The target is a protein-disulfide isomerase from Bacteroidota.

Target sequence: MRKTILIFSVLLIGLYSCNYKEKKAEREAKEDVIKSTLIKVRQEVPEFTFITLSNDTVNINALKGKIVFMNFFATSCPICIKELPFIESDIWAKHKDNKNFELIVFGREHNADEMISFKEKTGYTFNIVPDPGRKIYSLFAERYIPRNIVLDREGRIIYQATGFDDKEFAKLKETIEKELSKQ

Starting binder sequence: DLVEEYDDDEIPELLEKFEILKEWKDDSPDGDSYWVLMRSKASGSRYFLWVYKDDDGDTKALLIRLSDSD

Computed backbone of the complex, before any changes:
Amino acid sequence: MRKTILIFSVLLIGLYSCNYKEKKAEREAKEDVIKSTLIKVRQEVPEFTFITLSNDTVNINALKGKIVFMNFFATSCPICIKELPFIESDIWAKHKDNKNFELIVFGREHNADEMISFKEKTGYTFNIVPDPGRKIYSLFAERYIPRNIVLDREGRIIYQATGFDDKEFAKLKETIEKELSKQ
Amino acid sequence: DLVEEYDDDEIPELLEKFEILKEWKDDSPDGDSYWVLMRSKASGSRYFLWVYKDDDGDTKALLIRLSDSD
Repeated sequence: MRKTILIFSVLLIGLYSCNYKEKKAEREAKEDVIKSTLIKVRQEVPEFTFITLSNDTVNINALKGKIVFMNFFATSCPICIKELPFIESDIWAKHKDNKNFELIVFGREHNADEMISFKEKTGYTFNIVPDPGRKIYSLFAERYIPRNIVLDREGRIIYQATGFDDKEFAKLKETIEKELSKQ
Repeated sequence: DLVEEYDDDEIPELLEKFEILKEWKDDSPDGDSYWVLMRSKASGSRYFLWVYKDDDGDTKALLIRLSDSD
């Protein structure tokens, strides 16, 4: 009887310690994401230009008047690859014909040829843009992908998130739809 | 479901259900992965299979259903 009680007590202590360590590690990872983030909600988007796969140079400020969704990914990022089909089906397919909406998917550290090949493999119809050397990504963050950023019609950041899960993706969709419903 | 995950030992049986249309190997920066464009024998739908090594060195796959060009 005493040995049975001791075994149960040790198992309970072990379960408690594992749960505590998991929660501490999760908090530290969230803090590191925050520290790596160089932009804030309510900030004006940093000015930059990007070059489309059609070889057009675009200044981000030329997109003012529209709701702009920006995503940063890499082909080697499993969570990014998992997210992209939902961006295509739930955001792009729904809003691609809305003149007040733009979506730009940036391939962090990828060149134009890699993005052309990726688009051919996957058949995604959203706009994919190369970001060689993290030139554009580095204005927004030091590390971690995927990153999702939404601009209002004035070019202010109204949403930013890192990673992919069902709750955060729902908030992203709701943010876009809410802003598109405004006059 | 648009995305399904598979372990290494599940991949051979999975592939029996598809006609392989095209393969790309070693497009990953780490060189341990490949991509396969496939068509389901049952439905005719197109799929993208990405086979990669996770952080622990285990082979994994993501099966992604592609939108048909309708």

The structures and binding effects described here are computed predictions, and experiments might show something different.

What happens if the binder takes D to P at position 27, W to F at position 50 and S to P at position 67? The starting design cannot be placed reliably on the target, so the old residues have no assignable contacts. Predicted affinity increases greatly, and this mutant becomes the baseline. F50 rests against target P78 and I81, P67 meets target Y124, and P27 has no lasting partner. A phenyl ring may fit that nonpolar patch better than tryptophan's larger indole, and the prolines may stiffen the binder, but their shares cannot be separated.

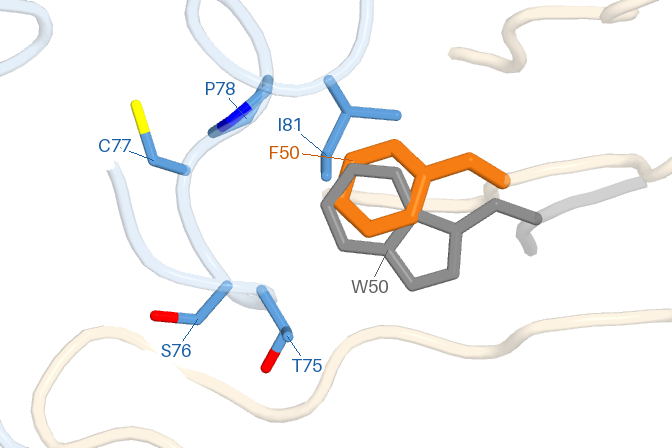
W to F at position 50, with the old side chain gray, the new one orange and target residues, including P78 and I81, blue. Each close-up shows one of several predicted models, with close polar atoms joined by dashes; some don't hold up in repeat predictions, and the text doesn't count them.

How does the binder fare with L to F at position 2, V to F at position 3 and F to I at position 50? L2 and V3 both lie against target P85 and F86, while F50 covers target P78 and I81. The mutant ranks far worse, and the baseline stands. No reliable binding arrangement remains. Two added rings may crowd the target helix, or isoleucine may cover its patch less well than phenylalanine.

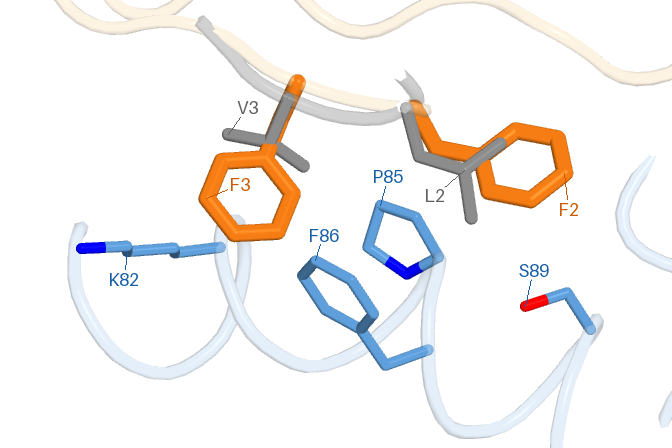
L to F at position 2 and V to F at position 3, overlaid on the baseline's pose beside target P85 and F86.

Does D to S at position 26 matter? The aspartate, in the binder's second strand, only grazes target T75. The replacement is predicted to be neutral and is not kept. Serine makes the same faint contact, which suggests that the negative charge contributes little here.

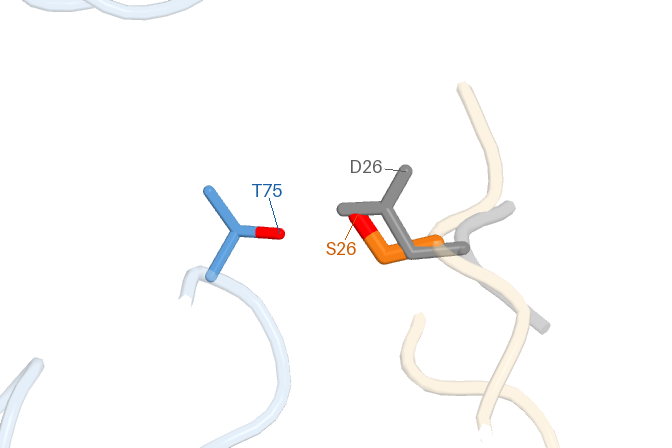
D to S at position 26, next to target T75.

What about L to W at position 62, where a leucine in the fifth strand leans on target K82? Predicted affinity decreases, so leucine stays. Tryptophan still contacts K82, but the salt bridge between that lysine and binder E5 disappears. The bulky ring probably disturbs the charge pair, showing how a replacement can keep its own contact and cost a neighbour's.

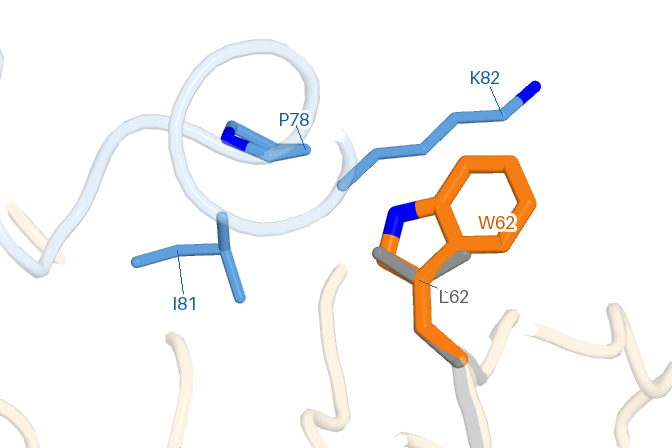
L to W at position 62, with target P78, I81 and K82.

What follows from V to A at position 3, E to N at position 5 and D to L at position 26? V3 contacts target P85 and F86, E5 pairs with target K82, and D26 brushes target T75. The combination is predicted to be deleterious and is dropped. A3 only skims target K82 and F86, and N5 scarcely reaches K82. L26 does settle against T75, and binder F50 gains target S76, but these additions apparently cannot repay the lost salt bridge and hydrophobic contact.

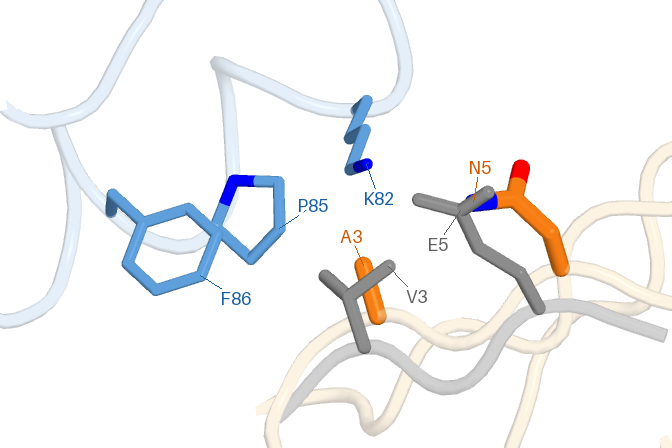
V to A at position 3 and E to N at position 5, with target K82, P85 and F86.

How would you rank L to I at position 2, F to Y at position 50 and P to A at position 67? On the target, L2 touches P85 and F86, F50 touches P78 and I81, and P67 touches Y124. Predicted affinity is much lower, and the baseline is unchanged. The binder no longer has a dependable placement. Tyrosine may push a hydroxyl into nonpolar surroundings, though the altered branching at position 2 or the lost proline could matter as much.

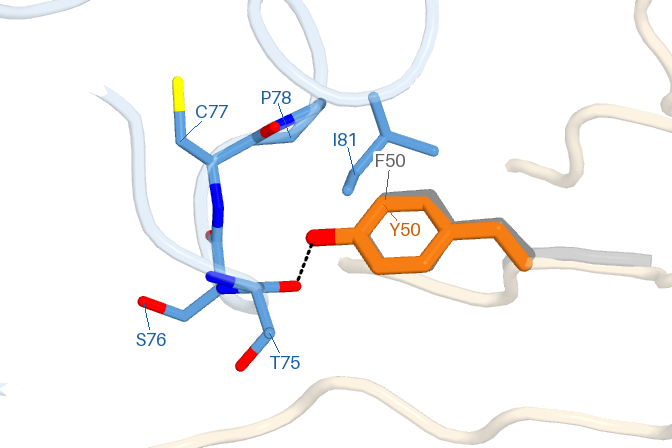
F to Y at position 50, near target S76, P78 and I81.

What do K to A at position 22, S to K at position 33 and F to Y at position 48 do together? K22 lightly contacts target K121, S33 grazes target T75 and S76, and F48 sits against target T122. They are predicted to destabilize the complex severely, and none is kept. Without a trustworthy pose, contacts cannot explain the result. A long, charged lysine or an extra hydroxyl may be hard to accommodate.

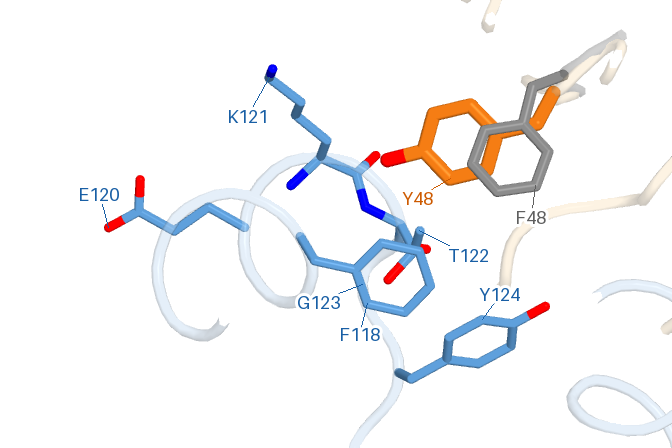
F to Y at position 48, overlaid on the baseline's pose near target K121, T122 and Y124.

Where do E to L at position 5, S to Q at position 33 and L to I at position 62 lead? E5 and L62 both engage target K82, and S33 lies just within reach of target T75 and S76. This mutant ranks far worse and is set aside. Its position on the target becomes uncertain. Leucine cannot form the salt bridge, which is one plausible cause, although the other replacements may contribute.

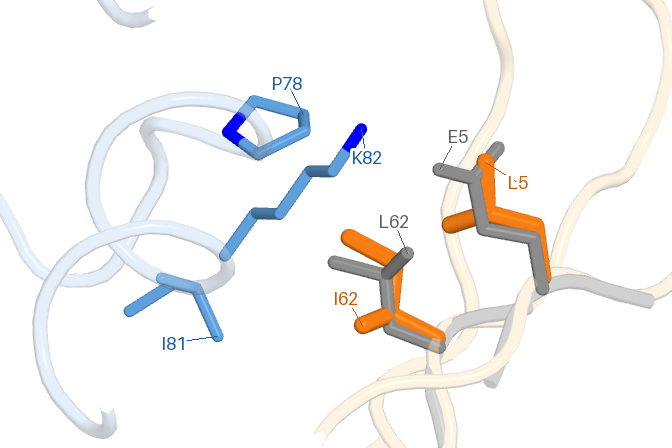
L to I at position 62 and E to L at position 5, with target P78, I81 and K82.

What would you expect from S to T at position 28, F to V at position 50 and L to I at position 62? S28, in a loop, brushes target S76, F50 covers target P78 and I81, and L62 meets target K82. Predicted affinity is lower, so the baseline holds. T28 makes fuller contact with S76, and I62 reaches both P78 and K82, but V50 loses P78 and hardly reaches I81. Valine seems too small to stand in for the ring.

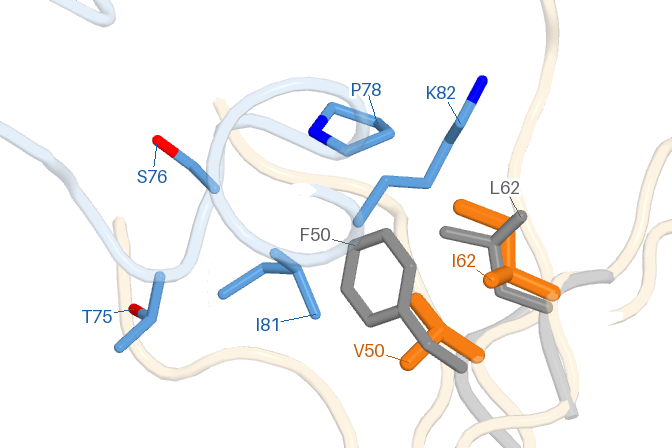
L to I at position 62 and F to V at position 50, with target P78, I81 and K82.

What is the effect of I to T at position 64? This fifth-strand isoleucine nestles against target I81 and P85. The replacement is predicted to be strongly deleterious, and isoleucine is retained. The mutant has no convincing binding mode. Both side chains branch at the beta carbon, but threonine is shorter and polar, so the site probably depends on hydrophobic bulk.

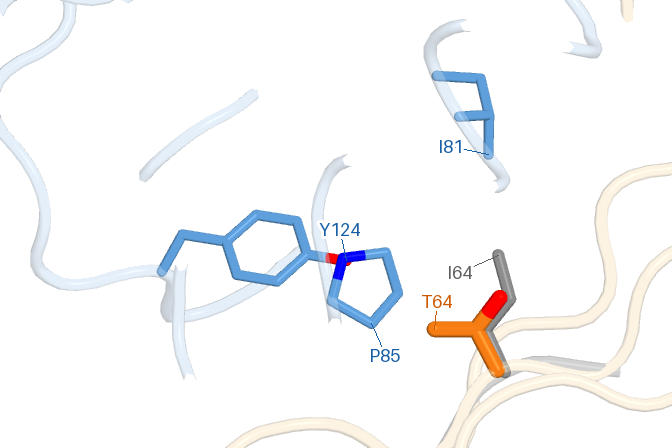
I to T at position 64, with target I81, P85 and Y124.

How does the complex respond to F to W at position 48, L to F at position 62 and I to D at position 64? F48 contacts target T122, L62 target K82, and I64 target I81 and P85. Predicted affinity decreases sharply, leaving the baseline in place. No well-defined complex emerges. Since even threonine is poorly tolerated at position 64, a charged aspartate is the leading suspect, though the larger rings may add crowding.

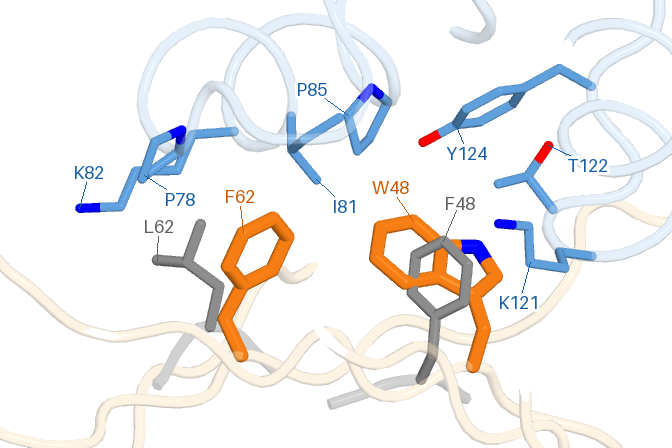
F to W at position 48 and L to F at position 62, with target I81, K82 and T122.

What comes of E to Q at position 4, K to D at position 22, D to E at position 32 and Y to R at position 34? K22 makes glancing contact with target K121, and the others have no persistent partners. The mutant ranks far better, and all four replacements enter the baseline. D22 forms a salt bridge with K121, while the other three still make no consistent contact. Elsewhere, binder D26 and F50 gain target S76, and binder P27 gains target E114. Turning like charges into an attractive pair is the likeliest explanation, although that replacement is not tested alone.

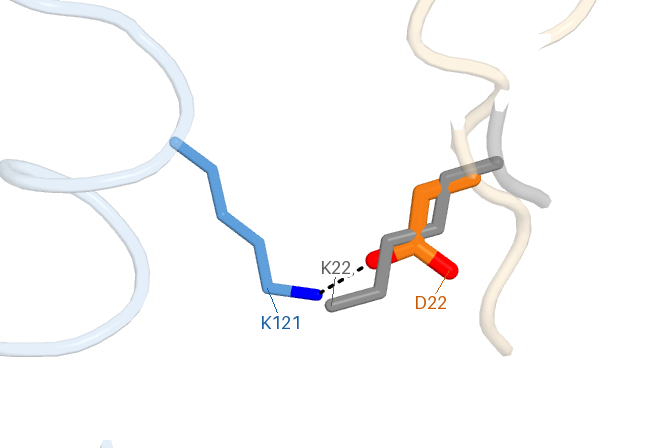
K to D at position 22, beside target K121.

And W to Y at position 35? This third-strand tryptophan lies against target T75, I81 and F118. Predicted affinity is higher, and tyrosine is carried forward. It keeps T75 and F118, gives up I81 and adds a hydrogen bond to the T75 backbone. Meanwhile, binder F48 gains target I81 and loses target K121. Tyrosine probably suits this spot because it offers both an aromatic face and a well-placed hydroxyl.

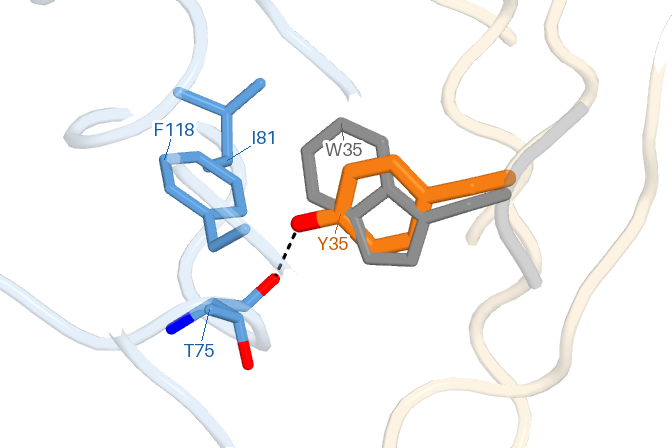
W to Y at position 35, with target T75, I81 and F118.

What does D to V at position 26 do? In the current baseline, the aspartate contacts target T75 and S76, hydrogen bonding to T75 and to the S76 backbone. Valine is predicted to stabilize the complex and joins the baseline. It touches both residues without those bonds, and binder P27 loses target E114. Aspartate's bonds may not have repaid the cost of stripping water from its charge. Valine also favors strand structure, an advantage that serine lacks.

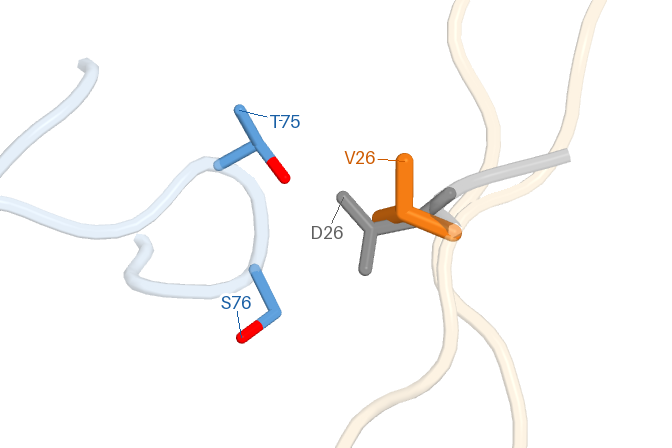
D to V at position 26, with target T75 and S76.

How do V to L at position 26, F to V at position 48 and Y to F at position 52 compare with the baseline? V26 touches target T75 and S76, F48 target I81 and T122, and Y52 target P78. The mutant ranks worse and is discarded. L26 and F52 keep those partners, and binder L62 gains P78, but V48 makes no sustained contact. That loss may be responsible, as may the changed shape at position 26 or the missing hydroxyl at position 52.

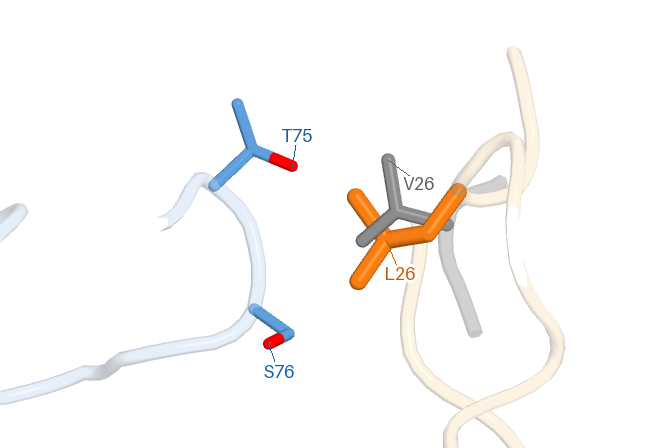
V to L at position 26, with target T75 and S76.

What results from D to E at position 8, S to V at position 33 and F to L at position 48? D8, in the binder's helix, has no regular target contact, S33 grazes target S76, and F48 meets target I81 and T122. The set is predicted to be beneficial and is adopted. V33 now sits firmly against S76, which binder V26 and F50 relinquish. E8 still has no steady partner, and L48 only brushes T122, so the ring at position 48 appears dispensable in this combination. A compact, strand-favoring valine at position 33 may supply the gain, but its effect is not isolated.

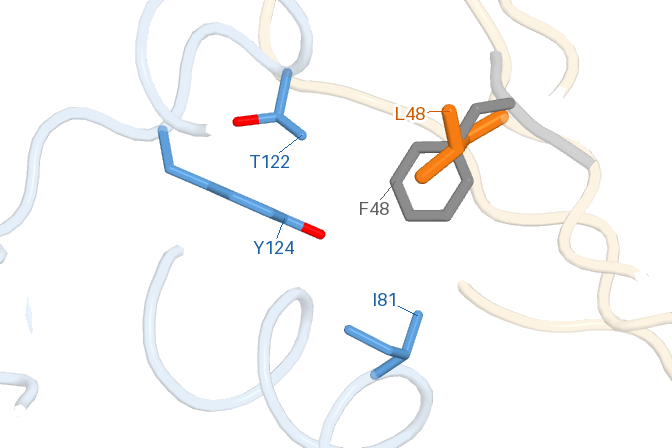
F to L at position 48, with target I81, T122 and Y124.

This last mutant is the best design overall, ranking far better than the start, with a confidently predicted interface.

Final binder sequence: DLVQEYDEDEIPELLEKFEILDEWKVPSPDGEVRYVLMRSKASGSRYLLFVYKDDDGDTKALLIRLPDSD

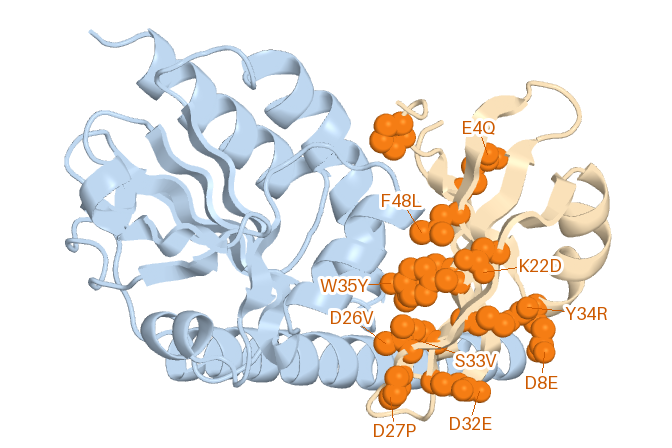
The whole final complex, with the target pale blue, the binder pale orange and side chains that differ from the start as orange spheres.

The predictions favor a binder whose sheet presents closely fitted hydrophobic side chains to target P78, I81, P85 and F86. On the binder, that means phenylalanine at position 50 and isoleucine at position 64, flanked by L2, V3 and Y52. The evidence is most direct for position 64, because position 50 only changes alongside others. Acidic residues are favored opposite the target's lysines: binder E5 pairs with K82, supported by binder L62, and binder D22 pairs with K121, which binder W24 also contacts.

Against the target's T75 and S76 loop, the predictions favor compact valines at binder positions 26 and 33, plus a tyrosine at position 35 that bonds to the backbone. Along target K121 to Y124, binder R46 supplies backbone hydrogen bonds, while L66 and P67 add nonpolar contact. The choices to avoid, by these predictions, are a polar residue at position 64 and tryptophan at position 62. With less certainty, so are removing the acid at position 5, replacing F50, putting rings at positions 2 and 3, and putting long polar side chains at position 33.